The surface in question belongs to a cysteine-rich small domain protein from Ferroglobus. It spans a helix near the start of the chain, the following loop, and a loop-and-helix stretch much later in the sequence. Every structure here is modeled, so every effect on binding is a prediction, not a measurement.

The target: MREEALKDLVSAIFGMKKGECEYYPCHFEGQDCSLCFCPFYPCLYNAFGRLKNFKVWSCVECTWIHEKENVEKVVEYFSFVPVQKIAEMSWIELNKAFQKIVFGEEVWEEVNGVYSLLKMNEGLGSELIDVRIENYNVAEVRKINRVEEAKHVLTLYDPGLD

The starting 72-residue minibinder, our current lead: NKDKEVLKEIFELIQEYFKSGKIKLSEDDVDYIALGFLNPKYFKELFERLKKSDNKDPEFLKEFEELLKKLQ

Predicted structure:
């Protein structure tokens, strides 16, 4: 996935139009497919996706990355970043860039030395979870009762929308 | 380090010639550019691809080759 996301992003920076994805229109007619391999996956923003079966981040319902205006914002942001640096960015660095693009600022916080997305997902979940990210994928999800139990990425989960 | 600077120069060279219209790039060529930052061998493969394509600027190919020699 990261390789494919990098290819999509560099192609978009060059102004190359990718062909429609295999599943077009998977979200809506006229959608932009330039960044179908989202550079921020798994973004962990509960307005754009959800955690399925406590295991996999699903972007099936996300339309944000397919709107032309938002693709342009992403491409503009990364046009000022050396491609070598883009290729080397960790998931956390990409997640912070995501927040800058979406919210105009980083909204993460440090809670007991742990990267926390509680502020980003405020009002978008009711249960505390600890998420381990490996190789730009969700590797483990643990339900926790207190913020001090988090070891990897602290965030909120919304069981009511499933 | 020196190799990272060379990779940046290769990218800037390709982008400059592409933006000026002096070279044309396919989607596959651009994929090789992205992969080149993960593994420099892909820039060498891109060079071979561009040598085989029609209407390539000879000065571009010469400059590209000179930069590739610096990677080894």
């Amino acid at each position: 996935m990261r390789e494919e996301a990098l290819k999509d992003l560099v192609s978009a920076i060059f102004g190359m139009k990718k062909g429609e994805c295999e599943y077009y229109p998977c979200h809506f007619e006229g959608q932009d497919c330039s960044l179908c391999f989202c550079p921020f996956y798994p973004c962990l923003y509960n307005a754009f996706g959800r955690l399925k079966n406590f295991k996999v981040w699903s972007c099936v319902e996300c339309t944000w990355i397919h709107e032309k205006e938002n693709v342009e914002k992403v491409v503009e942001y990364f046009s000022f970043v050396p491609v070598q640096k883009i290729a080397e960015m960790s998931w956390i660095e990409l997640n912070k860039a995501f927040q800058k693009i979406v919210f105009g600022e980083e909204v993460w916080e440090e809670v007991n030395g742990v990267y926390s997305l509680l502020k980003m997902n405020e009002g978008l979940g009711s249960e505390l979870i600890d998420v381990r990210i490996e190789n730009y994928n969700v590797a483990e999800v643990r339900k926790i009762n207190r913020v001090e139990e988090a070891k990897h990425v602290l965030t909120l989960y919304d069981p009511g929308l499933d | 380090n020196k190799d990272k600077e060379v990779l940046k120069e290769i990218f800037e060279l390709i982008q400059e010639y592409f933006k000026s219209g002096k070279i044309k790039l396919s989607e596959d060529d651009v994929d090789y550019i992205a992969l080149g930052f993960l593994n420099p061998k892909y820039f060498k493969e891109l060079f071979e691809r561009l040598k085989k394509s029609d209407n390539k600027d000879p000065e571009f190919l010469k400059e590209f080759e000179e930069l590739l020699k610096k990677l080894q």

We begin with F18Y in the binder's first helix and E27Q in its second. The starting design has no reliable pose, so neither old residue has known contacts. Judge this candidate: does binding drop?

Prediction: No, it climbs, and both substitutions are kept. Tyr18 rests against target Phe14 and Met16, while Gln27 hydrogen-bonds to target Ser11. Either change could be responsible.

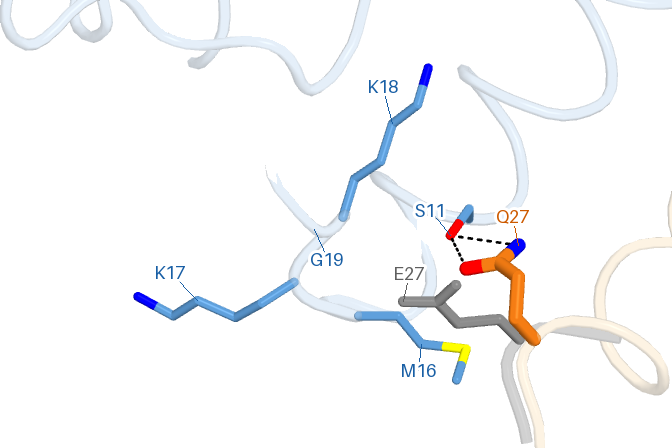
E27Q beside target Ser11, Met16 and Lys18, with the old side chain gray, the new one orange and the target's residues blue. Dashes in these pictures mark polar contacts in a single prediction; the text counts only contacts that most of the models share.

Next come F11V, K19F and L25S. Binder Phe11 lies against target Phe14 and Val83, Lys19 grazes target Ile13, and the loop residue Leu25 touches target Phe14. Does complementarity improve?

Prediction: No, binding worsens sharply, and the pose becomes uncertain. Shrinking two hydrophobic neighbors of target Phe14 is a plausible cause, though K19F may contribute.

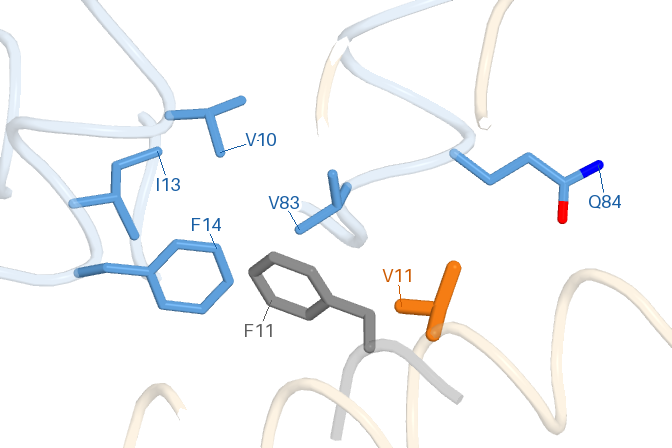
F11V with target Val10, Phe14 and Val83.

K8E reverses the charge of a first-helix residue that leans on target Gln84. Is this candidate a poorer binder than the current lead?

Prediction: No, it is better, and it takes over. Glu8 touches target Pro82 and Gln84 and hydrogen-bonds to the backbone of Val83 and Gln84. A carboxylate can accept bonds from exposed backbone NH groups, as lysine cannot, which probably explains the gain.

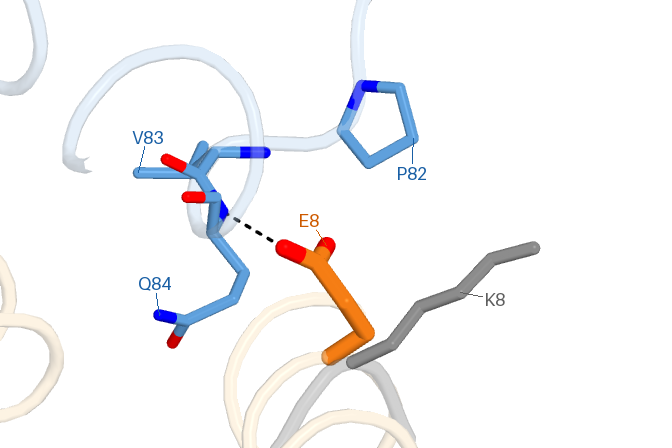
K8E with target Pro82, Val83 and Gln84.

V30L and F37Y both alter the second helix. Val30 sits against target Val10, Ser11 and Met16, and Phe37 against target Val83 and Gln84. Does binding drop?

Prediction: Yes, it drops. Leu30 trades target Val10 for Phe14, Tyr37 keeps the same partners, and binder Glu8 loses its bond to target Val83. The added bulk at either site may nudge the binder out of place.

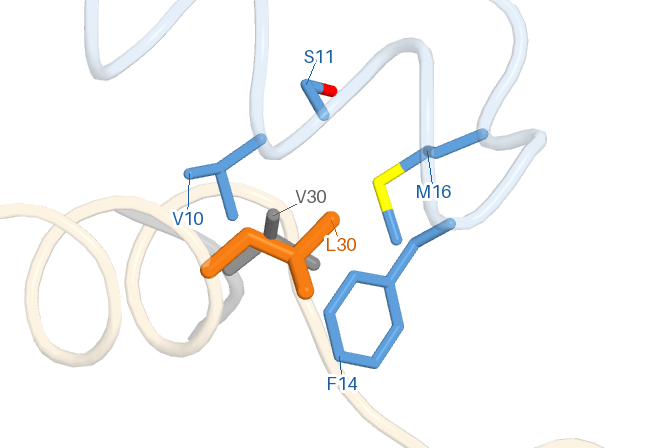
V30L with target Val10, Ser11, Phe14 and Met16.

Q15L replaces a first-helix glutamine that contacts target Phe14. Does it improve the fit?

Prediction: Yes, binding improves, and Leu15 is carried forward. It touches the same ring, which binder Val30 now reaches too. A nonpolar side chain likely suits this aromatic neighbor better than an amide does.

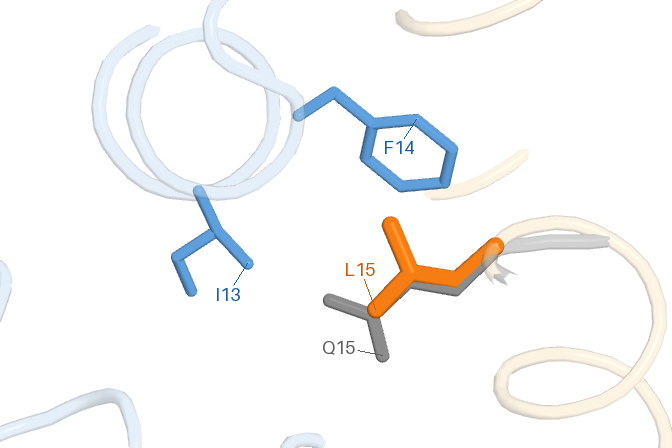
Q15L with target Ile13 and Phe14.

A34V enlarges a second-helix residue nestled against target Leu6, Lys7 and Val10. Is the result a poorer binder?

Prediction: Yes, much poorer. Val34 keeps those neighbors, but binder Leu35 leaves target Glu3 and Lys7, and Val30 leaves target Phe14, while new contacts form around target Ile13 and Met16. Two extra methyl groups seem to lever the closely packed helices apart.

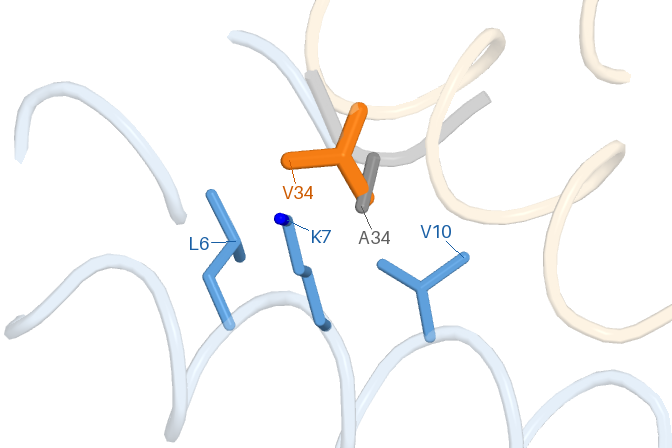
A34V with target Leu6, Lys7 and Val10.

Consider E8L with L15F. Glu8 currently touches target Pro82 and bonds to the backbone of Val83, while Leu15 meets target Phe14. Does binding fall?

Prediction: Yes, it falls. Phe15 reaches target Ile13 as well as Phe14, but Leu8 retains only target Pro82. The missing hydrogen bond is a likely cost, although this pair cannot separate the two effects.

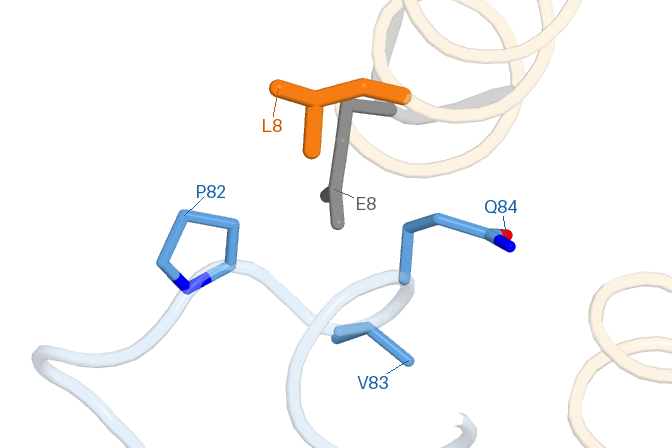
E8L with target Pro82, Val83 and Gln84.

Now take K4S, L7K and P40E. Binder Lys4 touches target Gln84 and forms a salt bridge with Glu88, Leu7 just brushes target Gln84, and Pro40, in the third helix, has no lasting contact. Does complementarity improve?

Prediction: Yes, binding improves, and all three stay. Ser4 gives up the salt bridge but still touches target Gln84, to which binder Lys7 and the backbone of Phe37 now hydrogen-bond. Binder Glu8 also settles against target Val83, while Glu40 makes no steady contact. The richer bonding around Gln84 may explain the gain, but no single substitution can claim it.

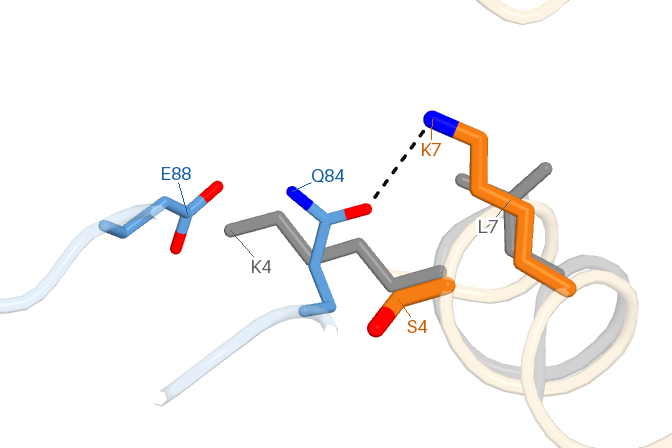
K4S and L7K with target Gln84 and Glu88.

Y18L removes a binder ring that spans target Phe14 and Met16. Is this candidate poorer than the current lead?

Prediction: Yes, by a wide margin. Leu18 touches only target Phe14, and binder Gln27 also slips off target Met16. Leucine is apparently too small to cover what tyrosine does.

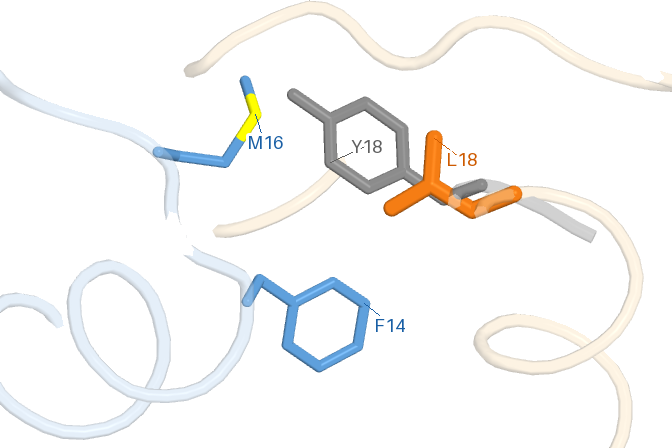
Y18L with target Phe14 and Met16.

K7L and L25F change the binder lysine bonded to target Gln84 and the loop leucine beside target Phe14. Judge the pair: does binding drop?

Prediction: Yes, steeply. Both new residues touch the same partners, but Leu7 cannot make the hydrogen bond, and binder Ser4 loses target Gln84. Binder Tyr18 gains a bond to the backbone of target Phe14, evidently too little to offset the lost bond or possible crowding by Phe25.

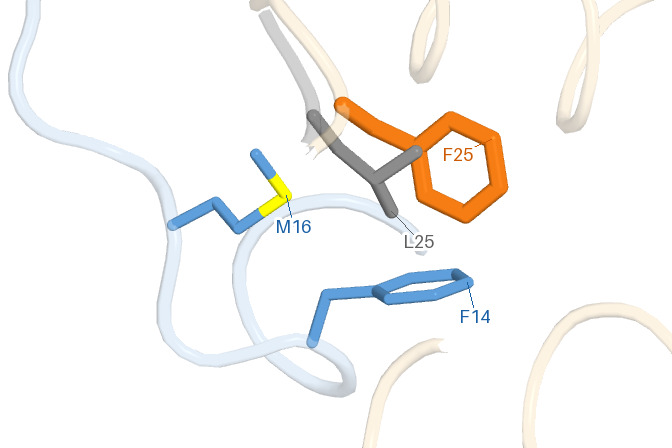
L25F with target Phe14 and Met16.

D31E lengthens a second-helix acid lying against target Lys7. Does the interface fit better?

Prediction: No, binding is essentially unchanged, and Asp31 stays. Glu31 meets the same lysine with the same charge. Binder Lys19 and Gln27 lose their packing on target Phe14 and Met16, respectively, which suggests those contacts matter little.

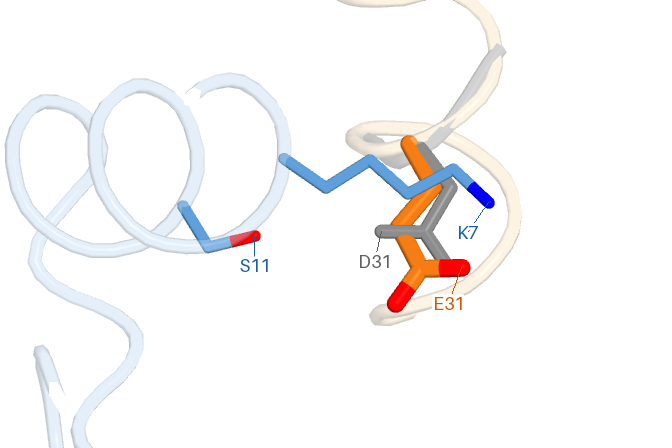
D31E with target Lys7 and Ser11.

E8L returns, now with F37M. Glu8 touches target Pro82 and Val83 and bonds to the backbone of Val83 and Gln84. Phe37 lies on those last two, its own backbone bonded to Gln84. Is this a poorer binder?

Prediction: Yes, far poorer. Leu8 keeps only target Pro82, and Met37 keeps its packing without the bond. Binder Lys7 also releases target Gln84, although Ser4 finds target Glu88. The polar network appears to unravel, through either substitution or both.

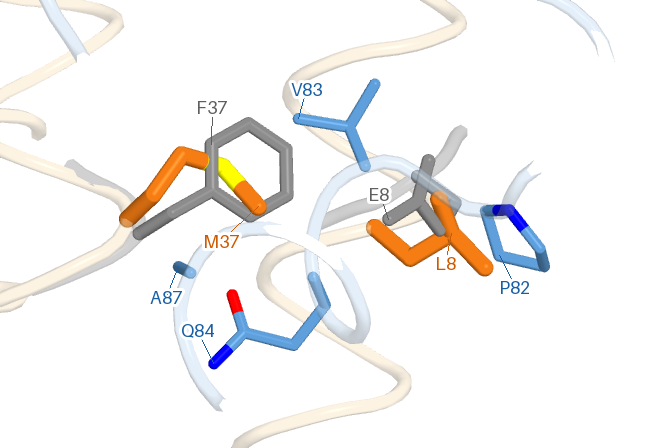
E8L and F37M with target Pro82, Val83, Gln84 and Ala87.

E8V alone changes that same glutamate, bonded to the backbone of target Val83 and Gln84. Does binding drop?

Prediction: Yes, severely. Val8 only skims target Pro82 and Gln84, and binder Lys7 and Phe37 both lose their bonds to target Gln84. This single change suggests that the glutamate holds the surrounding network together.

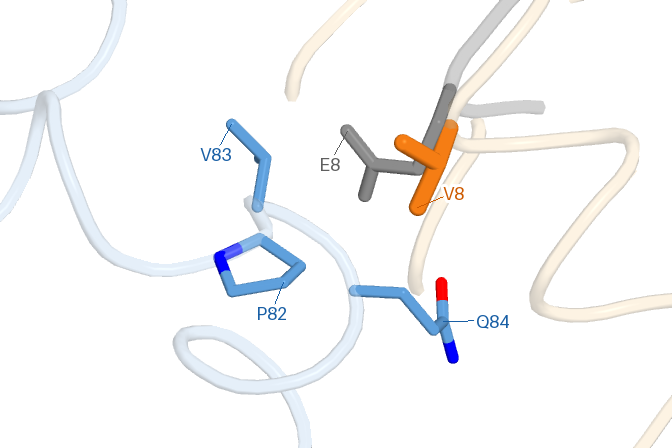
E8V with target Pro82, Val83 and Gln84.

In I14H with Q27L, binder Ile14 starts against target Phe14, while Gln27 bonds to target Ser11 and touches Met16. Does complementarity improve?

Prediction: No, binding is much worse, with no dependable pose. Histidine brings polarity to a hydrophobic patch and leucine removes a hydrogen bond, so either could be at fault.

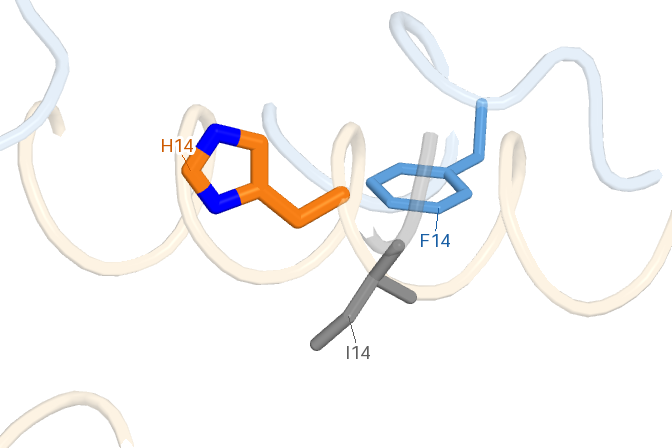
I14H near target Phe14, with the candidate laid onto the earlier design's pose.

D31L puts a hydrocarbon in place of the aspartate beside target Lys7. Is it a poorer binder than the current lead?

Prediction: Yes, far poorer, and it cannot be placed with confidence. Since glutamate is tolerated here, a negative charge, or at least polarity, near the target's lysine seems to matter more than length.

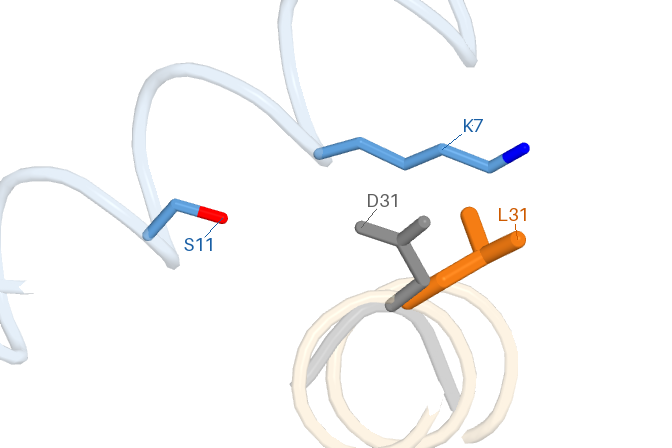
D31L near target Lys7 and Ser11, with the candidate laid onto the earlier design's pose.

Consider L25R with L35F. Leu25 touches target Phe14, and Leu35, in the second helix, lies along target Glu3 and Lys7. Does binding weaken?

Prediction: Yes, greatly, and no clear pose emerges. Arginine may be unwelcome beside the hydrophobic cluster, or phenylalanine too bulky where the helices meet.

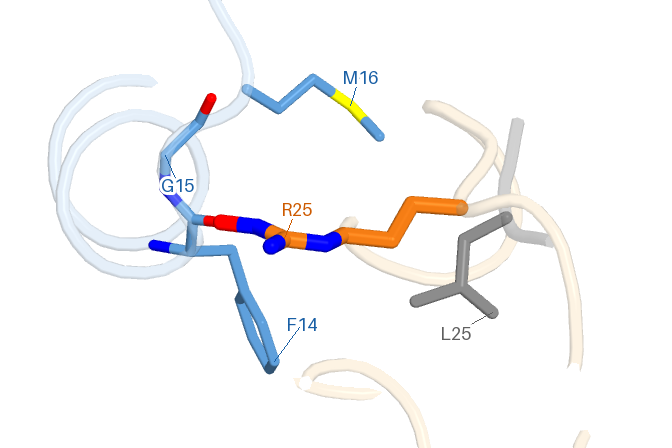
L25R with target Phe14, Gly15 and Met16.

K19E and F37R replace a binder lysine touching target Phe14 and the ring lying on target Val83 and Gln84. Do they improve the fit?

Prediction: No, binding worsens drastically, and the pose is again unresolved. Lys19's contact has looked dispensable, so suspicion falls on placing a charge against target Val83, though neither change is tested alone.

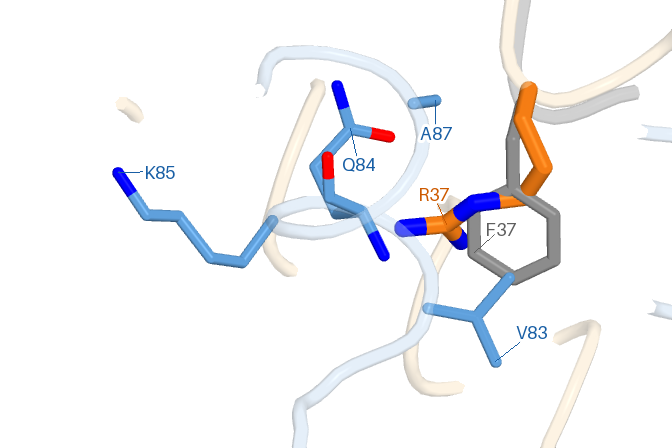
F37R with target Val83, Gln84, Lys85 and Ala87.

Take I14L with N55P. Binder Ile14 contacts target Phe14, while Asn55 sits in a loop with no steady hold on the target. Is this candidate poorer?

Prediction: No, it is a better binder, and both substitutions are kept. Leu14 still meets target Phe14, binder Lys19 lets go of it, and Pro55 makes no lasting contact. The contacts do not explain the gain, though leucine favors helices and proline can stiffen a loop.

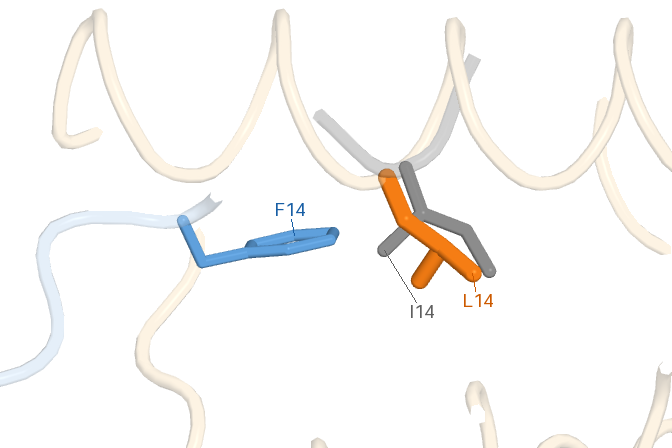
I14L with target Phe14.

That candidate is the best overall, with a confidently modeled interface and far better predicted binding than the start. It carries K4S, L7K, K8E, I14L, Q15L, F18Y, E27Q, P40E and N55P.

Its sequence: NKDSEVKEEIFELLLEYYKSGKIKLSQDDVDYIALGFLNEKYFKELFERLKKSDPKDPEFLKEFEELLKKLQ

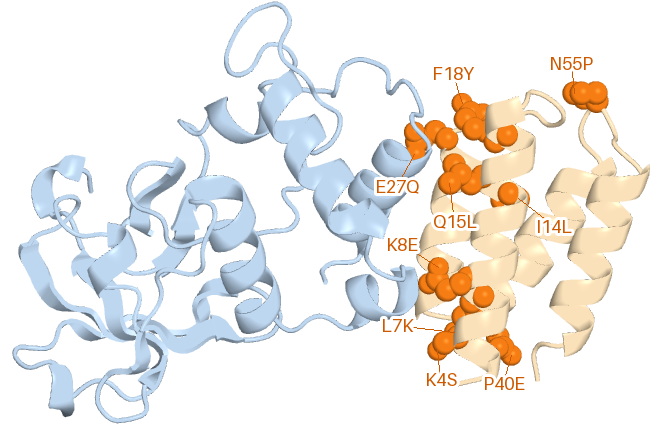
The final complex, with the target pale blue, the binder pale orange and side chains that differ from the start as orange spheres.

What, then, does this target want? The predictions favor a hydrophobic cradle for its Phe14, built from binder Phe11, Leu14, Leu15, Leu25, Val30 and Ile33, with Tyr18 reaching across to target Met16. Around target Val83 and Gln84, they favor Glu8 bonding to the backbone, supported by Lys7 and Phe37. Along the target's first helix, they favor a small Ala34, an acid at binder position 31, and Gln27 beside target Ser11.

They argue against nonpolar residues at binder positions 8 and 31, extra bulk at 34, and trading the ring at 18 for leucine. Replacing binder Leu25 or Phe37 also looks risky, though that evidence comes only from combined substitutions.